# Tuning a minibinder against an archaeal Toprim protein

The target is a Toprim domain-containing protein from a Thermoplasmatota archaeon.

Target sequence: MRLKEELEGILDILERIKNERGDIPIIVEGKKDVKALQSLGIQRKIIKIKRGESIFRIIEELRDEHEKVIILTDWDASGGGLCYKIKKACEANTIAYDVEYRKQVIKFLKKEVKDVESIPSFIERAEKEIYSRFNREKS

Starting binder: DRDDRRRRDEERDERIAKAIMPFLPPLRAALKKADKKRQSLIFALRRYAIDLLLDLFDERERRRRRRQ

Here is the predicted structure of the unmutated complex.
């Protein structure tokens, strides 16, 4: 059952991110990604990468406040490249990073969504599909 | 007998699903507006409702396939 696997998977990932212990910020690509995570009940600090800013400088500034970050950039080639650059900046600044949440989202959802921004609409569509499936079929 | 119990189970599950489904949109909206303390409760309630509906749907589909 693809719908059940996808929906249960993403909700489980979101719950684990929400309940992750420690002051661990999430790094995303844009303002819409921030709004998406907040609408899903994520209360962690969320940092977006601004156009024109050095990734290295952003990570360097984070070092004083945080020992670990969660990377949730888009799952297309551009977002993967950005994820790699953030990882390298973290290594240079002795900051731990998590990419497992991102890998799990890709595992469950890459056919349905390409970015964090689209997760809320996917969940809403999935809820509507459940509702539609419970309506009795006319015989 | 087994056919009657199966029918009662199906009718019960249908009533449960129909009772729960109307709460999904309000819970989604409430999650967006809730403060930090209430967000955890609302998140859990929404997750539980969705999980239950998915389980009921799977059971409904298993029953339909067995009847064929």
């Amino acid at each position: 059952m693809r719908l059940k696997e996808e929906l249960e998977g993403i909700l489980d990932i979101l719950e684990r991110i929400k309940n992750e212990r420690g002051d661990i910020p999430i790094i995303v690509e844009g303002k819409k990604d921030v709004k998406a995570l907040q609408s899903l009940g994520i209360q962690r600090k969320i940092i977006k990468i601004k156009r024109g800013e050095s990734i290295f400088r952003i990570i360097e500034e984070l070092r004083d406040e945080h020992e670990k970050v969660i990377i949730l950039t888009d799952w297309d080639a551009s977002g993967g490249g950005l994820c790699y650059k953030i990882k390298k900046a973290c290594e240079a600044n002795t900051i731990a990073y998590d990419v497992e949440y991102r890998k799990q989202v890709i595992k469950f959802l890459k056919k349905e969504v390409k970015d964090v921004e689209s997760i809320p609409s996917f969940i809403e569509r999935a809820e509507k599909e459940i509702y539609s499936r419970f309506n009795r079929e006319k015989s | 007998d087994r056919d009657d119990r199966r029918r009662r189970d199906e009718e019960r599950d249908e009533r449960i699903a129909k009772a729960i489904m109307p709460f999904l949109p309000p819970l989604r909206a409430a999650l967006k507006k809730a403060d930090k303390k209430r967000q955890s409760l609302i998140f859990a309630l929404r997750r539980y409702a969705i999980d239950l509906l998915l389980d009921l749907f799977d059971e409904r589909e298993r029953r339909r396939r067995r009847r064929q």

All structures and binding effects described here are computed predictions, not measurements.

## The binder's second helix

What does R60W do to the starting binder, our first working design? R60 hydrogen-bonds to the target's backbone at R133 and F134 and rests against F134. The calculation disfavors the swap. No reliable complex emerges, perhaps because tryptophan cannot reproduce arginine's flexible reach to that backbone.

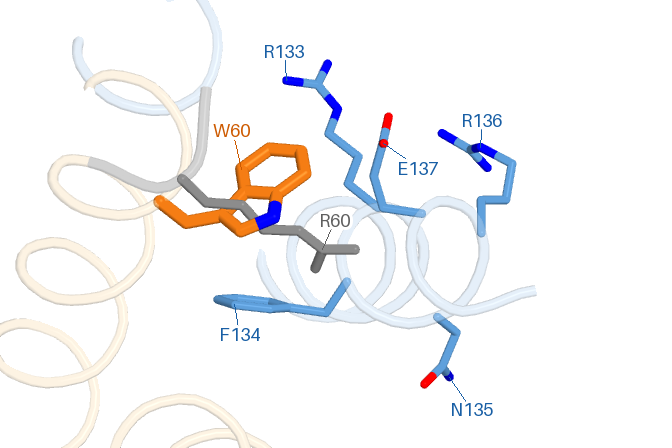
R60W near target R133, F134 and R136, with the old side chain gray, the new one orange and target residues blue. These views use one predicted model apiece and draw its polar contacts as dashes; some don't hold up in repeat predictions, and the text doesn't count them.

How does S40N+F43L+L54P+F57Y fare? On the target, S40 grazes K18, F43 covers L14, E15 and K18, L54 meets K4, E8 and I130, and F57 meets R133 and F134. The variant is strongly disfavored, and its placement is uncertain. A helix-breaking proline is a plausible cause, though no swap is isolated.

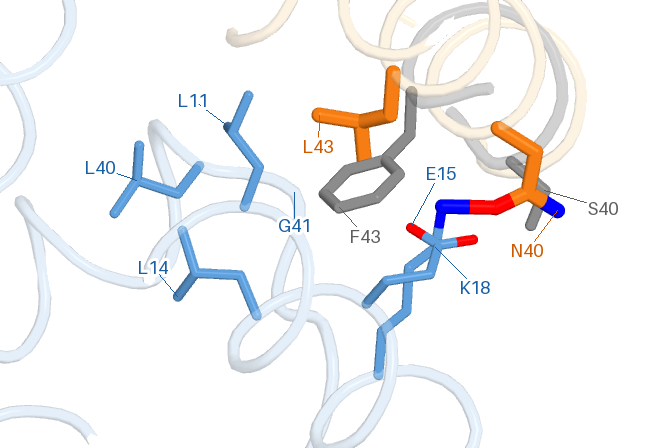
F43L and S40N near target L14, E15 and K18.

Can R47Y replace an arginine that touches the target's L11 and D12 and salt-bridges E15? The calculation disfavors it and finds no dependable binding mode. This acidic patch probably suits a positive charge better than a neutral ring.

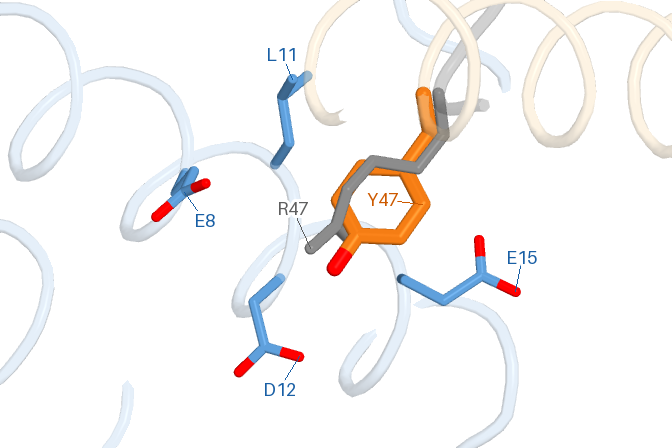
R47Y near target L11, D12 and E15.

What about F57S, which removes a ring lying against the target's R133 and F134? It is favored and becomes the working design. Serine still touches F134 and adds a hydrogen bond to R133, suggesting that a small polar group suits this spot.

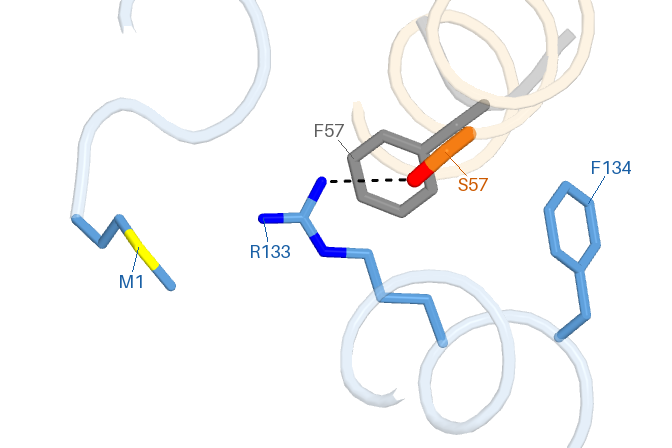
F57S near target R133 and F134.

## Facing the target's first helix

What follows from L54I+R64I? L54 touches the target's L3, K4, L7, E8 and I130, while R64 sits near its similarly charged R136. The calculation favors the pair, and both carry forward. I54 keeps only K4, L7 and E8, and I64 makes no lasting contact. Relief of charge repulsion may help, but neither swap is tested alone.

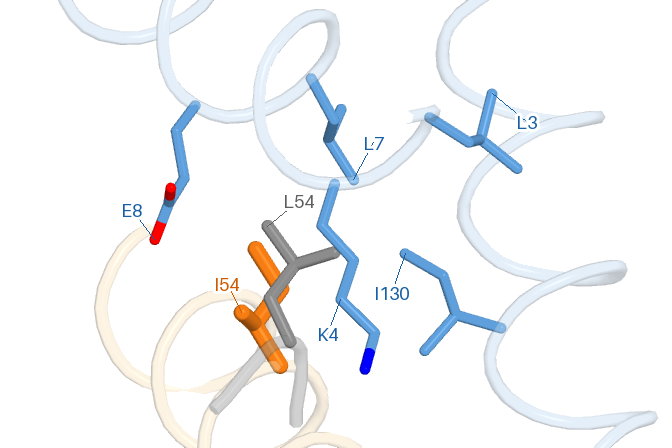
L54I near target K4, L7, E8 and I130.

D51 has no persistent target partner at this stage, so what does D51R change? It is strongly disfavored. R51 forms a salt bridge with the target's E8, while binder Q39 loses contact with target K18 and G41. The contacts do not clearly explain so large a setback, but a new salt bridge evidently guarantees nothing.

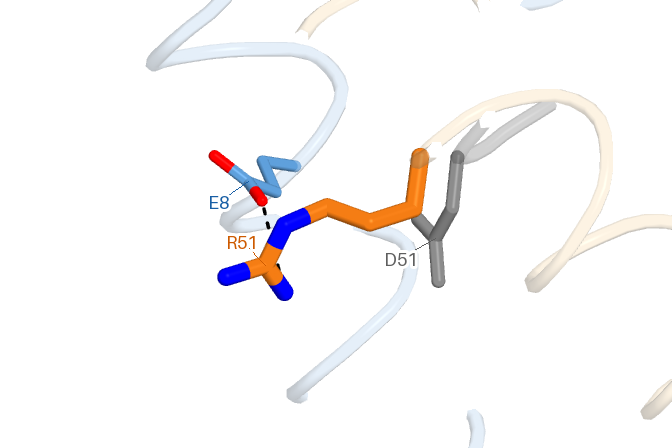
D51R near target E8.

How does F43Y affect a ring seated on the target's L14, E15 and K18? The calculation disfavors it. Tyrosine hydrogen-bonds to the backbone of L11 and E15 but leaves L14, so its hydroxyl may pull the ring away from useful nonpolar contact.

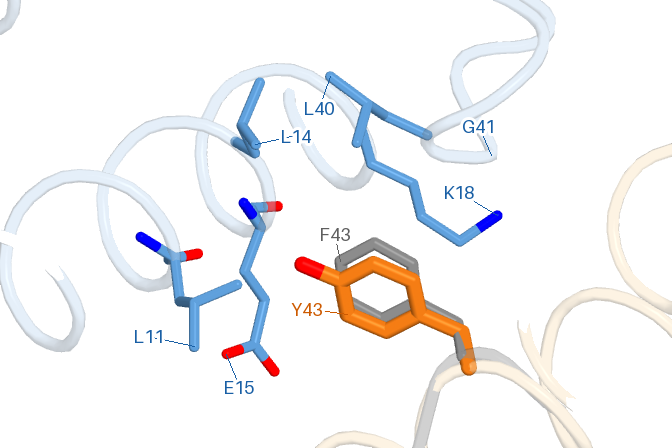
F43Y near target L11, L14, E15 and K18.

## The binder's first helix and its neighbors

Does E10N matter, given that E10 makes no regular contact with the target? The swap is favored and joins the working design. N10 also stays clear, although binder S57 regains contact with target F134. Any benefit is presumably indirect.

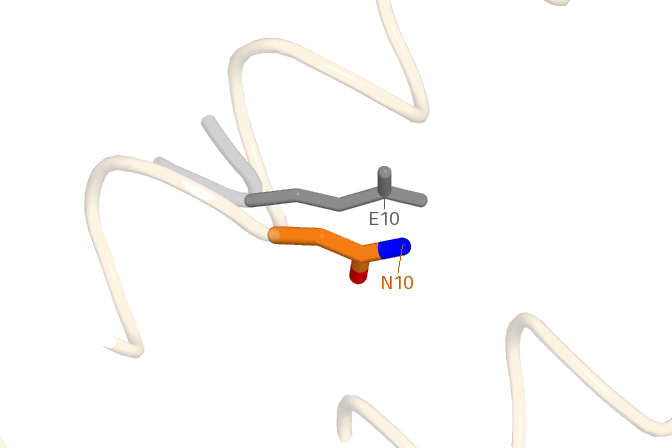
E10N, with no target residue near enough to be drawn.

What happens with M21Y, where methionine lies against the target's K128 and Y131? The calculation is essentially indifferent, so M21 stays. Tyrosine adds target E127, but binder L53 loses that same partner and binder Q39 loses target K18. The gains and losses may cancel.

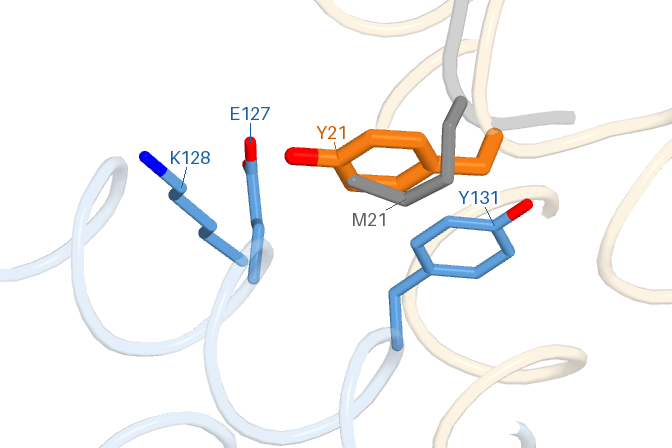
M21Y near target E127, K128 and Y131.

How does the charge reversal E14R play out at a residue touching the target's F134? It is favored and carried forward. Arginine keeps that contact and hydrogen-bonds to target N135, probably helped by its longer reach.

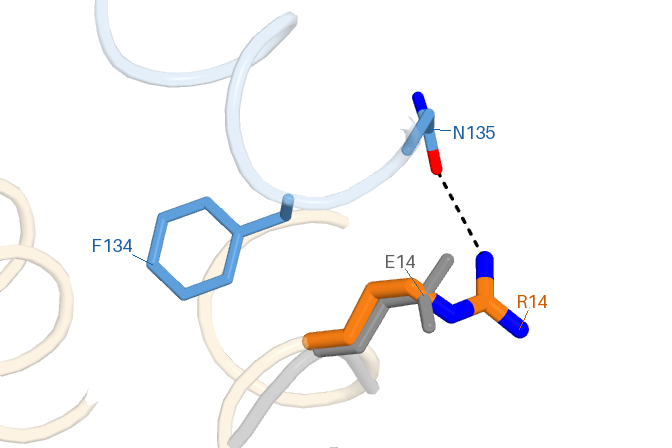
E14R near target F134 and N135.

What does R28H+I50T do? R28 salt-bridges the target's E124 and E127, and I50 touches its L7, L11 and E127. The pair is disfavored. Both new residues hydrogen-bond to E127, but the salt bridges from binder positions 28 and 46 disappear. Lost charge pairing or a more polar residue against the leucines could be responsible.

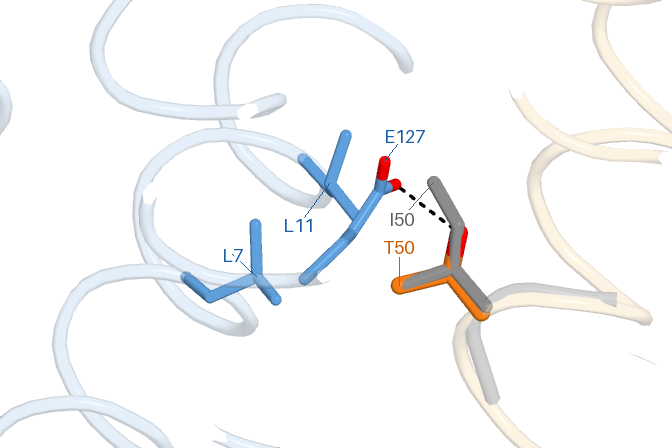
I50T near target L7, L11 and E127.

Is R28K interchangeable with the arginine spanning the target's E124 and E127? The calculation strongly disfavors it. Lysine bridges only E124, and distant binder contacts with target R133 and F134 also go. Arginine's broad, forked tip seems better able to hold both acids.

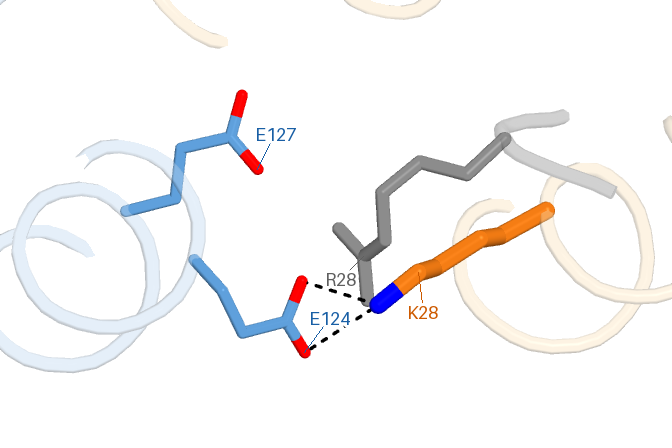
R28K near target E124 and E127.

## Around the target's R133 and F134

R60 now hydrogen-bonds to the target's R133 backbone and leans on F134. What does R60V do? It is strongly disfavored, with no trustworthy arrangement of the complex. Valine's side chain cannot make the hydrogen bond, which likely matters in this setting.

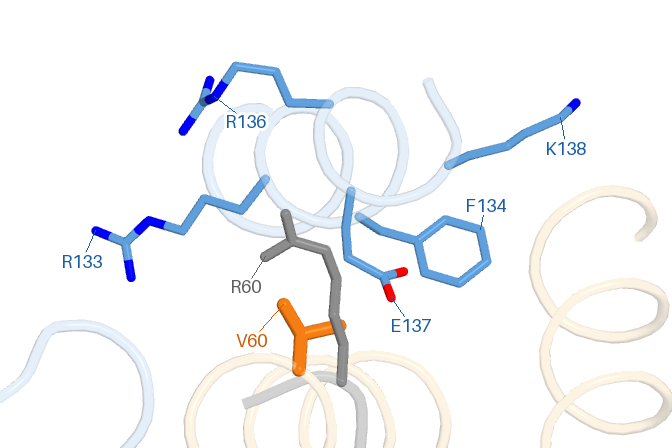
R60V near target R133, F134 and R136.

And R60L, which offers the same site a longer nonpolar group? The calculation strongly disfavors this too. Leucine touches target F134, but the backbone bond is gone and binder L53 loses target E127 and I130. Nonpolar contact alone appears insufficient here.

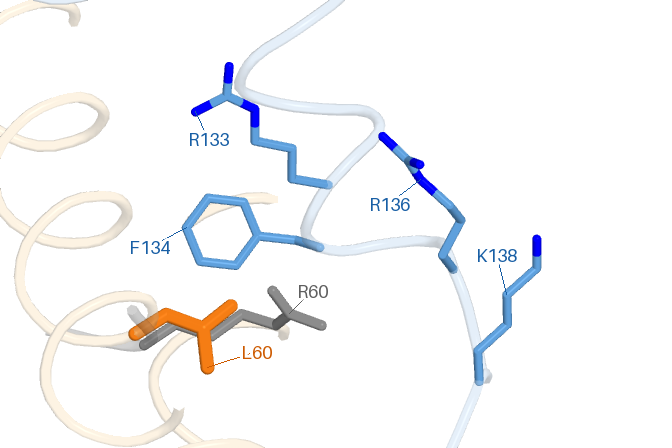
R60L near target R133, F134 and R136.

## Across the interface

How does R28M+Q39K+D58P+R60I fare? On the target, R28 pairs with E124 and E127, Q39 hydrogen-bonds to K18 and Q43, D58 pairs with K4, and R60 holds the R133 backbone. The variant is strongly disfavored and cannot be placed reliably. It removes several polar links and puts proline in a helix, so no single cause stands out.

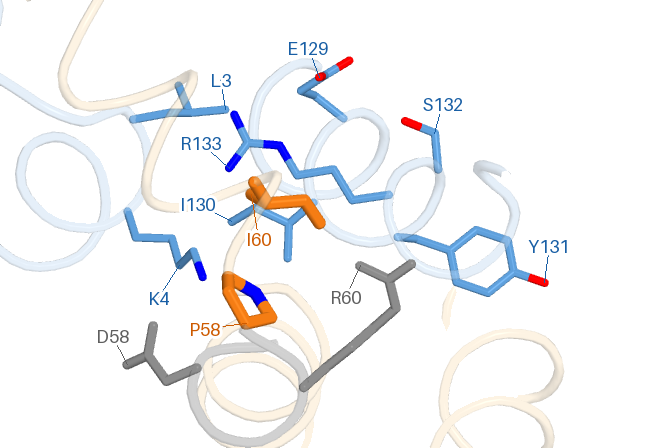
R60I and D58P laid onto the earlier design's pose, near target K4, I130 and R133.

What about M21Y+F43W+D58S+R60V? On the target, M21 meets K128 and Y131, F43 meets E15 and K18, D58 pairs with K4, and R60 engages R133 and F134. The calculation has no clear preference, so the working design stands. Y21 adds E127, W43 adds L14, S58 hydrogen-bonds to K4, and V60 touches F134. Binder R14 also gains bonds to the target's backbone at F134 and E137. These may offset the loss of R60, though the compensating swap is not identified.

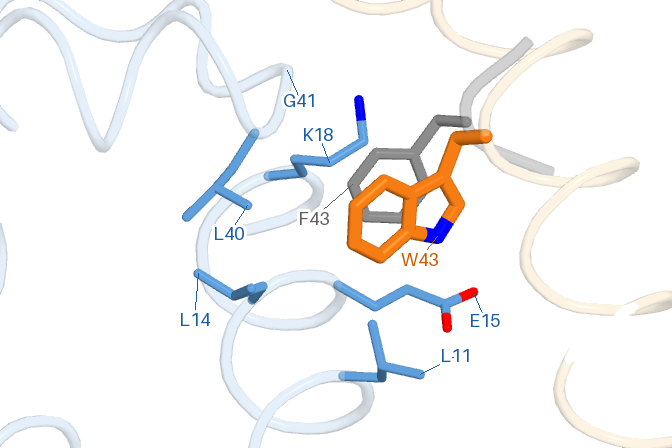
F43W near target L14, E15 and K18.

What comes of I16E+L24F+R46H+R67E? I16 has no consistent target partner, L24 touches the target's E127, R46 salt-bridges it, and R67 brushes its K138 and S139. The calculation favors the set, which becomes the working design. F24 lies against E127 and H46 hydrogen-bonds to it, while E16 and E67 stay unengaged. Binder D13 gains target F134, and binder F43 recovers target L14. A better fit around E127 is plausible, but the credit cannot be divided.

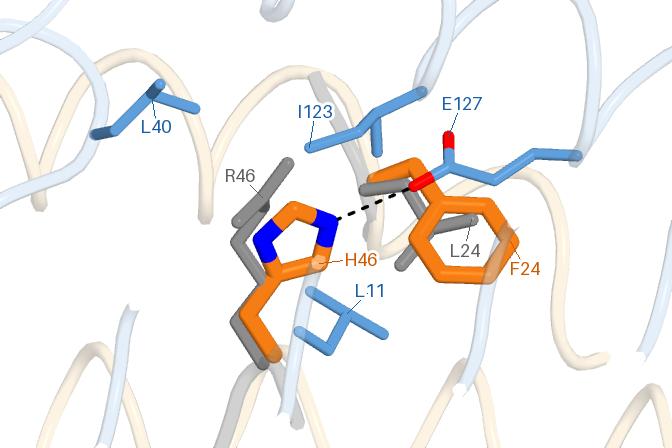
R46H and L24F near target L40, I123 and E127.

## What this target wants

The best design carries E10N+E14R+I16E+L24F+R46H+L54I+F57S+R64I+R67E. The calculation strongly favors it over the start and models its interface with confidence.

Final binder: DRDDRRRRDNERDRREAKAIMPFFPPLRAALKKADKKRQSLIFALHRYAIDLLIDLSDERERRIRREQ

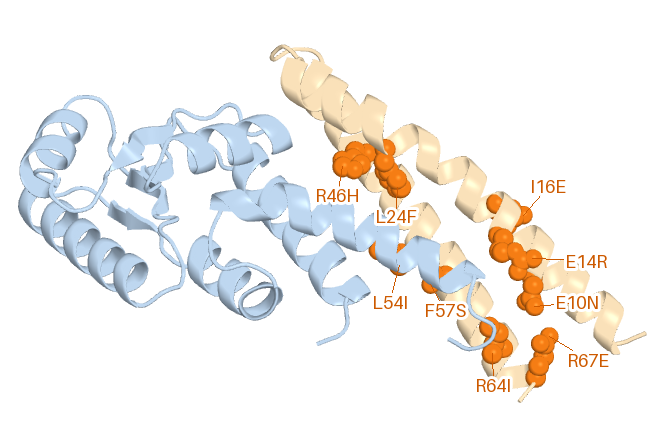
The final complex, with the target pale blue, the binder pale orange and side chains changed from the start as orange spheres.

The predictions favor arginine at binder position 28, spanning target E124 and E127, and at 47, beside target D12 and E15. Near target R133 to N135, they favor arginines at binder positions 14 and 60 and a small polar serine at 57. Losing R60 is tolerated only alongside other swaps.

Between these polar anchors, the preferred design keeps nonpolar binder residues: F43 on target L14, I50 on target L7 and L11, L53 on target I130, and M21 on target Y131. Binder F24 and H46 meet target E127, and binder I54 and D58 meet target K4, though their individual contributions are unresolved.

In the binder, the predictions argue against lysine at 28, tyrosine at 43 or 47, arginine at 51, and lone hydrophobic replacements at 60. Proline in the second helix is suspect, although it appears only with other swaps. An added hydrogen bond or salt bridge is best judged by what happens to the rest of the modelled interface.